# Nanobody interface on an archaeal cupin protein

This site on an archaeal cupin domain-containing protein mixes two kinds of chemistry. Exposed hydrophobic side chains lie among glutamates, aspartate and lysines, so a binder must cover a greasy surface without stranding the charges around it. All structures and effects described here come from computational predictions of the interface, not from measurements.

Target sequence: MSHPKFIEKPWGHEEVLYETSDFIVLRMFIKRGEETSLHKHLNRDEYFIIVRGKGLLFLGKRKTPIKRGKMIHIRKGQEHLWIADEDLEIIEVTTPPLNDLVRIEDKYGRVKKSETNE

Starting nanobody (VHH): EVQLVESGGGLVQAGGSLRLSCAASGFTVSKNLMTWYRQAPGKEREWVAAITVRGTLLYADSVKGRFTISRDNSKNTVYLQMNSLKPEDTAVYYCNVHYPGRSYSAKEYWGQGTQVTVSS

The predicted pose of the binder on its target:
Amino acid sequence: MSHPKFIEKPWGHEEVLYETSDFIVLRMFIKRGEETSLHKHLNRDEYFIIVRGKGLLFLGKRKTPIKRGKMIHIRKGQEHLWIADEDLEIIEVTTPPLNDLVRIEDKYGRVKKSETNE
Amino acid sequence: EVQLVESGGGLVQAGGSLRLSCAASGFTVSKNLMTWYRQAPGKEREWVAAITVRGTLLYADSVKGRFTISRDNSKNTVYLQMNSLKPEDTAVYYCNVHYPGRSYSAKEYWGQGTQVTVSS
């Protein structure tokens, strides 16, 4: 499996740290003052550990504060959006493939084109 | 001094509409995450809609397609347009901001709330 090691995003980037056929470990970085799209994944759960920074996560019925040491599980199909109050660094563990993202709202104009990885 | 004043609530029949307003003072709405919450009797307070600094609109699943959040920066006011109202929407509706700063750990400010009652 050959996902790009480094994936640029309008809000920061993702780096593939480790990849097997069963799971992928990524480092997410969201620049202070930025936010991700509102999106969901059709086929995969995600597990996150907040390494550094503070922010908010919108997930389902919850607006959840996030800070260093927070652990979060997002189930497939759950819409979510991250907001970075400080530079936000997150370790993510998920399963391949990464191309199952559906964007619902996106301030960077990506919703009405083709599907893209986030 | 940070203040949030909600208005526009009332009694409405199912299928009707209401527009809530949240007039803010002491901070600028366009520079802060603004959130509408609601609380029905015996239930926990839940977020309903939000507008981010970047202008992203967020909605709880229960209100998608029926509610629209917006802001008027010249009036420092946030709105919640509620259409196709159901009895399940009956609650006190609150406006919320984290200030100063943007962190959830910053102080939260709430308005006094405005009652919305939807009769069948």

Residues are numbered sequentially along each chain, not by an antibody scheme. Every edit is in the binder, and each design is built on and compared with the current lead.

## The CDR3 loop

Y104H, in CDR3, outperforms the starting design in silico. Tyr104 packs against target Leu56 and Pro65, whereas histidine only grazes target Glu86. Binder His98 now packs on Leu56 and hydrogen-bonds to target Asp85, and binder Arg54 gains a backbone hydrogen bond to target Glu35, though binder Leu58 loses contact with target Leu81. Removing the tyrosine may let the loop settle more favorably. The edit is kept.

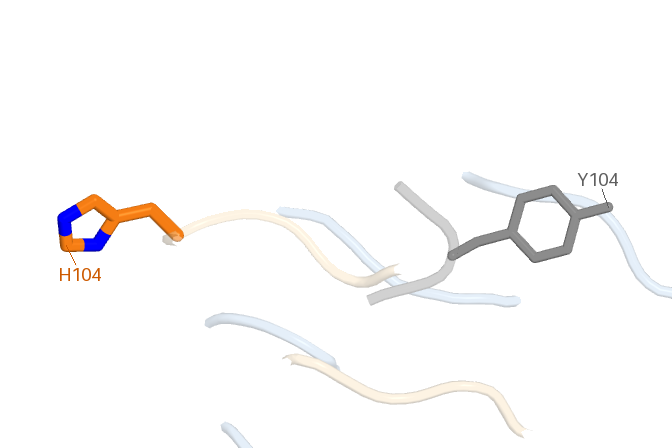
Y104H, with the old binder laid onto the new pose and no target residue near enough to draw; close-ups show old side chains in gray, new ones in orange and target residues in blue. These views use one predicted model apiece and draw its polar contacts as dashes; the description keeps to bonds found in a majority of the models.

P100R, in the same loop, outperforms the current lead. Proline makes no steady target contact, while arginine packs against target Asp85 and forms a salt bridge with it. Pairing with this carboxylate probably explains the gain, and the current lead now carries His104 and Arg100.

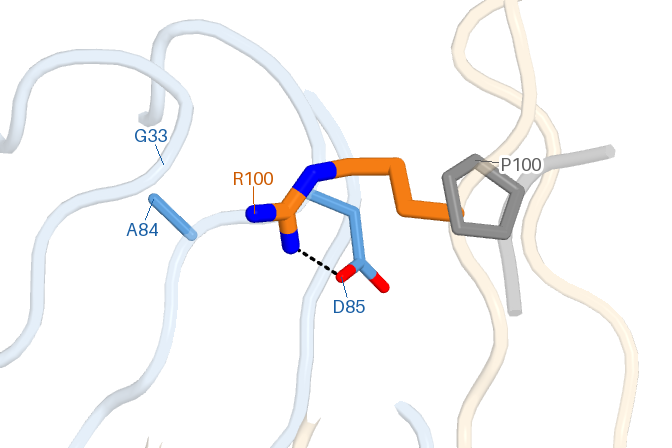
P100R beside target Gly33, Ala84 and Asp85.

## The CDR2 and CDR3 contact surfaces

Together, the CDR2 edits A50M, G55A and L58F underperform badly, with no reliable pose predicted. In the current lead, binder Ala50 and Leu58 both rest on target Phe58, with Leu58 also reaching target Leu38; Gly55 has no steady contact. Larger side chains may overfill this patch, or the loop may need glycine's flexibility, but the edits cannot be separated.

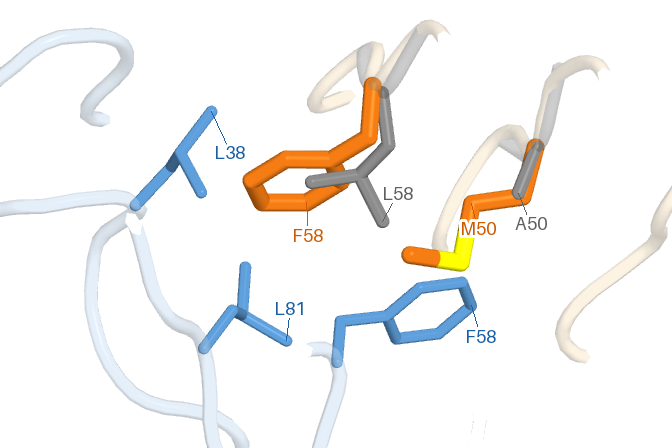
L58F and A50M laid onto the current lead's pose, with target Leu38, Phe58 and Leu81.

A design with R54W in CDR2 and H98R and H104K in CDR3 underperforms by a wide margin. Tryptophan packs on target Glu35 and Lys107 and hydrogen-bonds to the Gly33 backbone, but gives up Arg54's salt bridge to target Glu34. Arg98 pairs with target Asp85 while binder Arg100 loses it, suggesting that the arginines compete. Lys104 finds no steady partner. Either lost salt bridge could contribute.

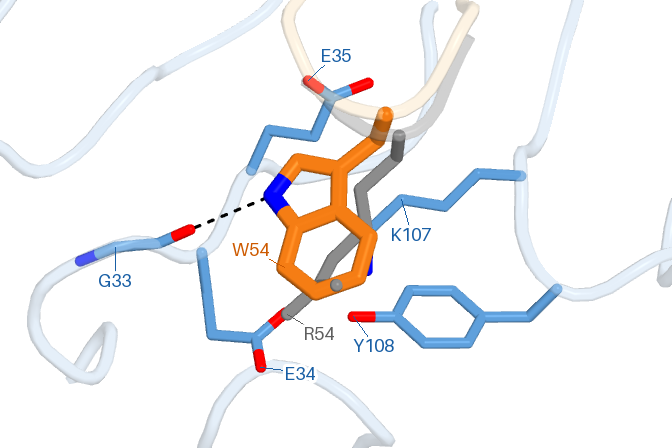
R54W near target Gly33, Glu34, Glu35 and Lys107.

H104D performs on a par with the current lead and is not adopted. Aspartate, like histidine, only brushes target Glu86, so this position appears to contribute little directly. Binder Arg100 comes close to the like-charged target Arg32, without an evident net cost.

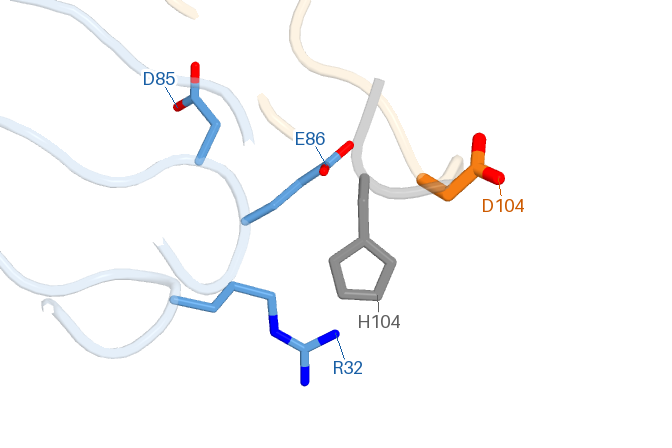
H104D with target Arg32, Asp85 and Glu86.

## Around target Glu35 and Phe58

With T56H in CDR2, the design heavily underperforms. Thr56 hydrogen-bonds to target Glu35 and packs on target Leu81 and Glu105. Histidine packs on Glu35, Ser37 and Leu81 but loses the hydrogen bond, suggesting that extra bulk cannot replace a well-placed hydroxyl.

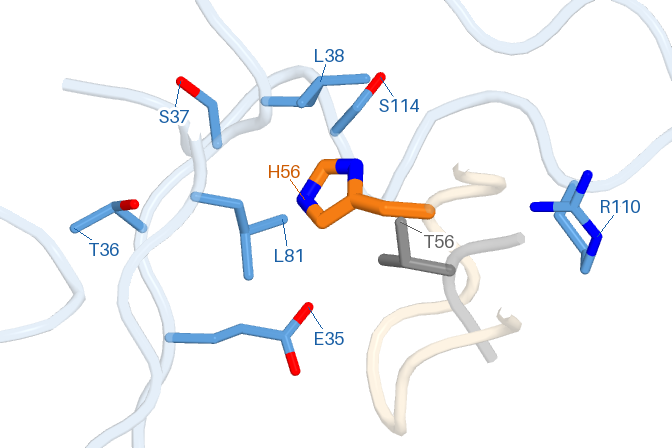
T56H among target Glu35, Ser37, Leu38 and Leu81.

The CDR1 edit L33I also underperforms by a large margin. Both isomers pack on target Phe58 and Ile83, but the pose shifts. Hydrogen bonds disappear between binder Tyr37 and target Lys63, binder Trp47 and the target Lys61 backbone, and binder Arg54 and target Glu35. Isoleucine branches closer to the backbone, which may change how the whole nanobody sits.

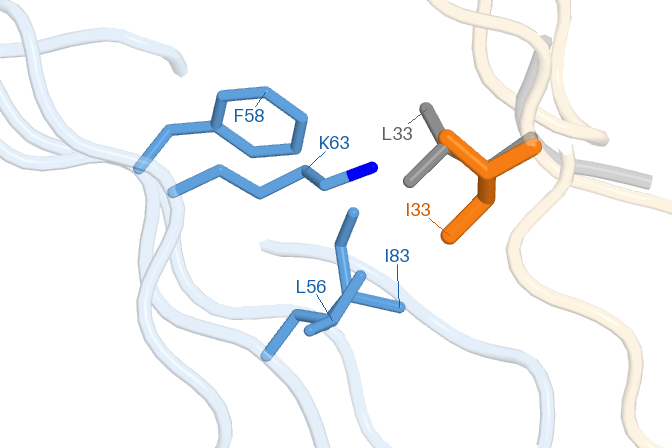
L33I with target Leu56, Phe58, Lys63 and Ile83.

T56D falls far short of the current lead in silico and yields no dependable pose. Aspartate would replace the hydroxyl donated to target Glu35 with a negative charge, also near target Glu105. Repulsion is plausible, and as with histidine, threonine's hydrogen bond is likely missed.

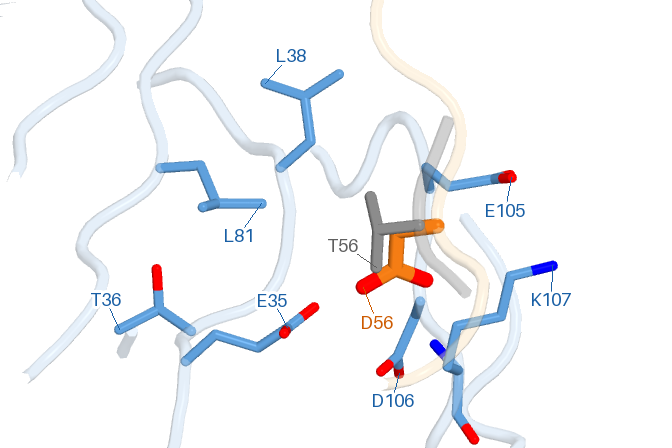
T56D laid onto the current lead's pose, near target Glu35, Leu81 and Glu105.

Combining L33N, L58N and A106N, one in each CDR, severely underperforms and leaves the pose uncertain. The binder's leucines cover target Phe58 and its neighbors Ile83 and Leu38, while CDR3 Ala106 scarcely reaches target Asp85. Polar amides probably suit the hydrophobic patch poorly, though no single edit can be blamed.

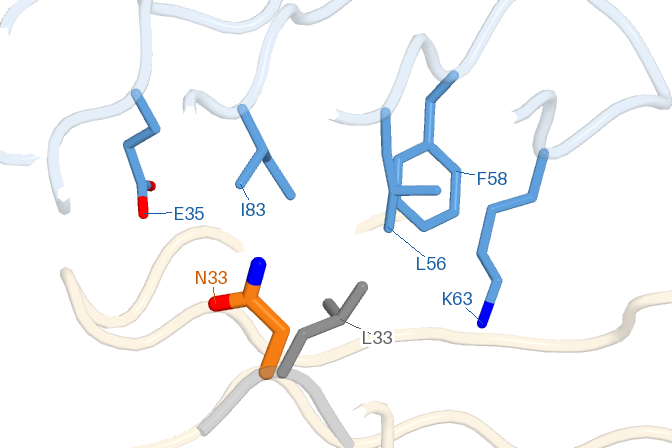
L33N laid onto the current lead's pose, with target Leu56, Phe58 and Ile83.

R54Y strongly underperforms. Tyrosine hydrogen-bonds to target Glu34 and packs on Glu34 and Glu35, but arginine's salt bridge and the backbone hydrogen bond to Glu35 are gone. A neutral hydroxyl seems a poor substitute for positive charge beside these glutamates.

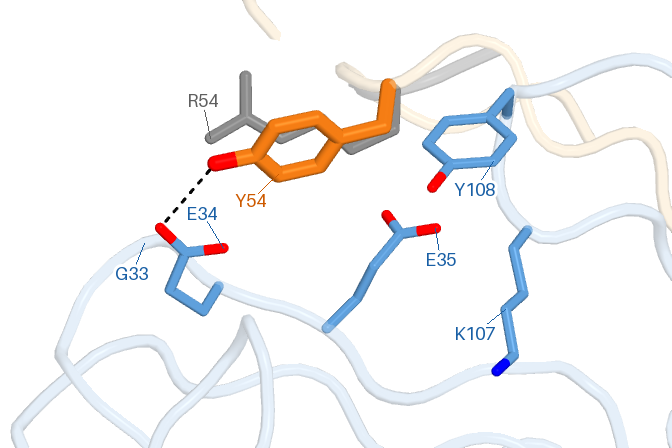
R54Y beside target Glu34, Glu35 and Lys107.

The set T52D, R100K and H104F underperforms greatly, and no pose is predicted with confidence. In CDR2, Thr52 hydrogen-bonds to target Glu35, which aspartate would be expected to repel. Lys100 keeps the charge that pairs with target Asp85 but shortens its reach, and Phe104 restores a large ring where histidine barely meets the target. Their individual effects are unresolved.

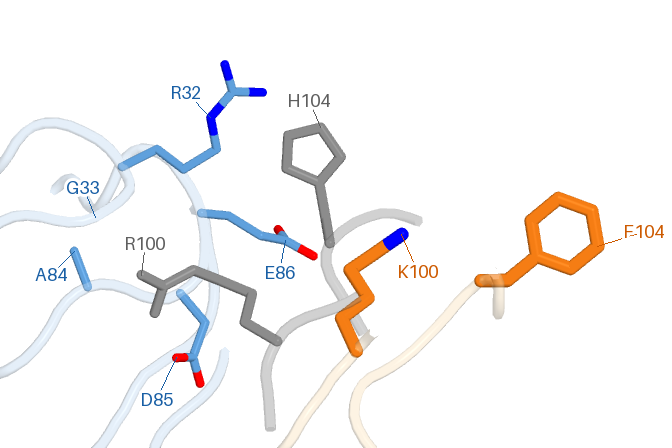
R100K and H104F laid onto the current lead's pose, with target Arg32, Asp85 and Glu86.

L57N and L58Q in CDR2, joined by H98I in CDR3, give a design that underperforms sharply and has no trustworthy pose. Leu57 is peripheral, but glutamine at 58 puts a polar group against target Leu38 and Phe58, and isoleucine cannot supply His98's hydrogen bond to target Asp85. Either change could matter.

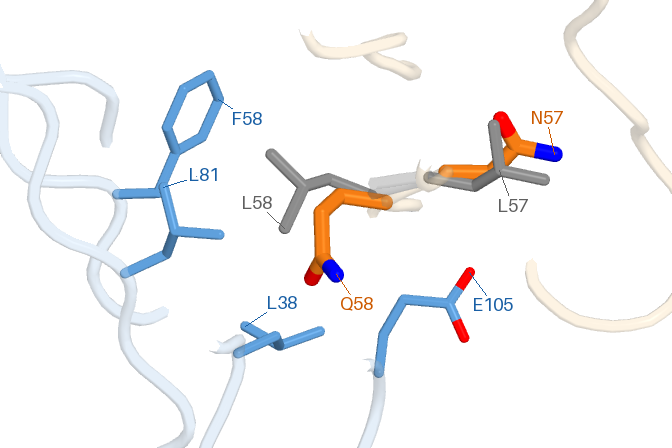
L58Q and L57N laid onto the current lead's pose, with target Leu38, Phe58 and Leu81.

## CDR2 and its neighboring loops

R54F leaves the design underperforming by far, without a credible pose. Phenylalanine offers target Glu34 neither charge nor a side-chain hydrogen bond. Together with the tyrosine and tryptophan designs, this suggests that a ring cannot stand in for the cation.

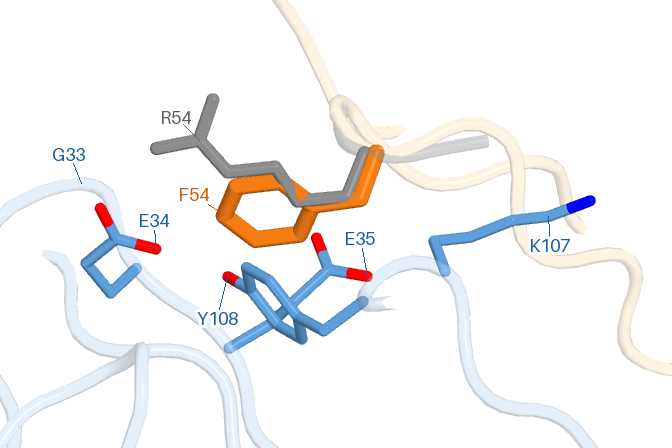
R54F laid onto the current lead's pose, near target Glu34, Glu35 and Lys107.

T52S drastically underperforms, again with no settled pose. Thr52 both packs on target Glu35 and hydrogen-bonds to it. Serine retains the hydroxyl, so the missing methyl may be needed to fill space or orient that group, although the contacts cannot confirm this.

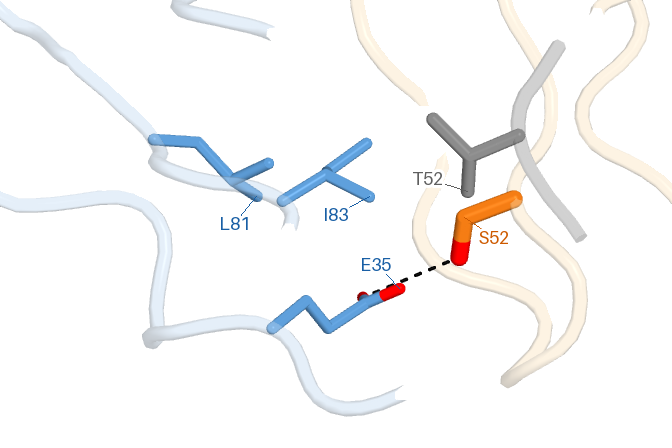
T52S with target Glu35, Leu81 and Ile83.

L57I roughly matches the current lead in silico and is not carried forward. Both side chains only skim target Leu38, consistent with a tolerant edge position. The hydrogen bond from binder Tyr37 to target Lys63 is lost at no apparent cost, so it may be dispensable.

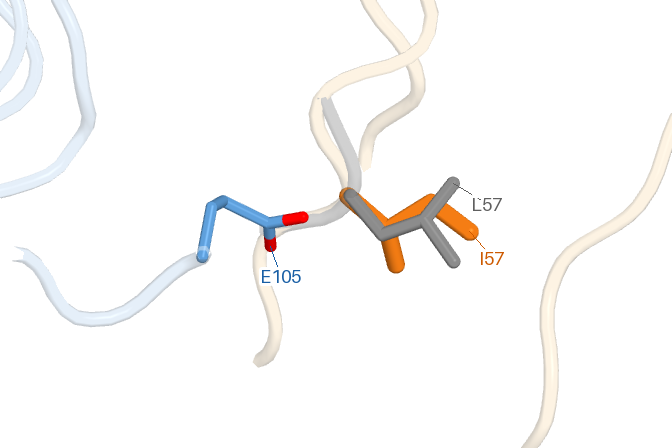
L57I near target Glu105.

N32H in CDR1, R54K and H104G together outperform the current lead, and all are kept. Lysine preserves arginine's salt bridge to target Glu34, along with the packing and backbone hydrogen bond at Glu35. Neither asparagine nor histidine at 32 makes steady contact, and Gly104 lightly touches target Asp85 and Glu86. The contacts do not explain the gain or assign it to one edit.

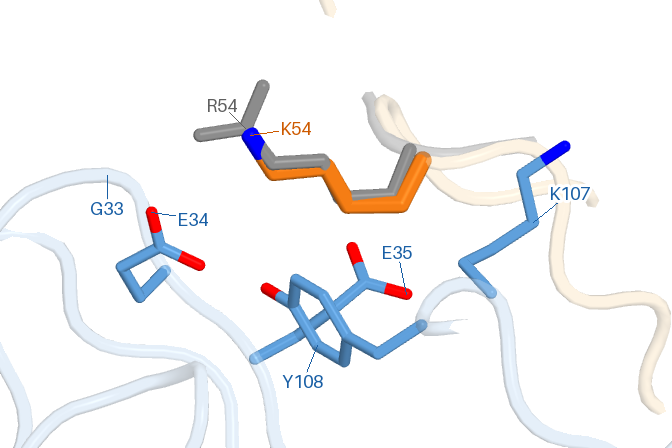
R54K beside target Gly33, Glu34, Glu35 and Lys107.

## What the target asks of a binder

The best design carries N32H, R54K, P100R and Y104G relative to the start. It far outperforms the starting nanobody in silico, and its interface is confidently predicted.

Final sequence: EVQLVESGGGLVQAGGSLRLSCAASGFTVSKHLMTWYRQAPGKEREWVAAITVKGTLLYADSVKGRFTISRDNSKNTVYLQMNSLKPEDTAVYYCNVHYRGRSGSAKEYWGQGTQVTVSS

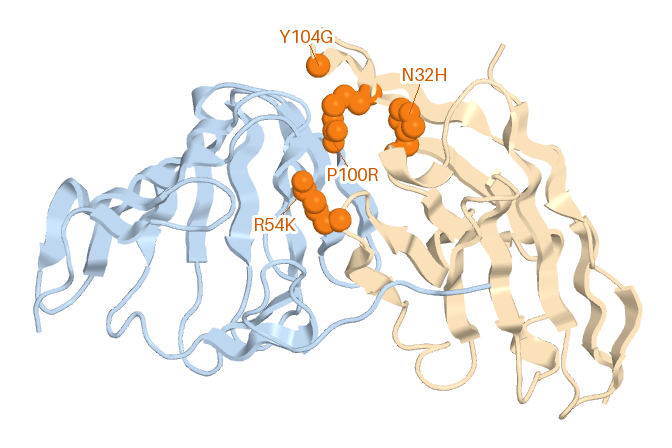
The final complex, with the target in pale blue, the binder in pale orange and side chains that differ from the start as orange spheres.

The predictions favor a closely fitted hydrophobic cover for target Phe58, made by binder Leu33, Trp47, Ala50 and Leu58. Even isoleucine at 33 is disfavored, and combinations that enlarge this cover or make it polar fare poorly.

At the acidic rim, they favor threonines at binder 52 and 56 to hydrogen-bond with target Glu35, and lysine or arginine at 54 to pair with Glu34. Target Asp85 is well served by binder His98 and Arg100. Binder Thr35, Tyr37, Asn96 and Glu108 supply polar partners for target Lys63, while binder Lys64 and Arg71 pair with target Glu79 and Glu115; none of these binder positions is tested by an edit.

Binder position 104 accepts histidine, aspartate or, in combination, glycine, and 57 accepts either leucine or isoleucine. The predictions argue against aromatic rings at 54, acidic side chains facing Glu35, histidine at 56 and serine at 52.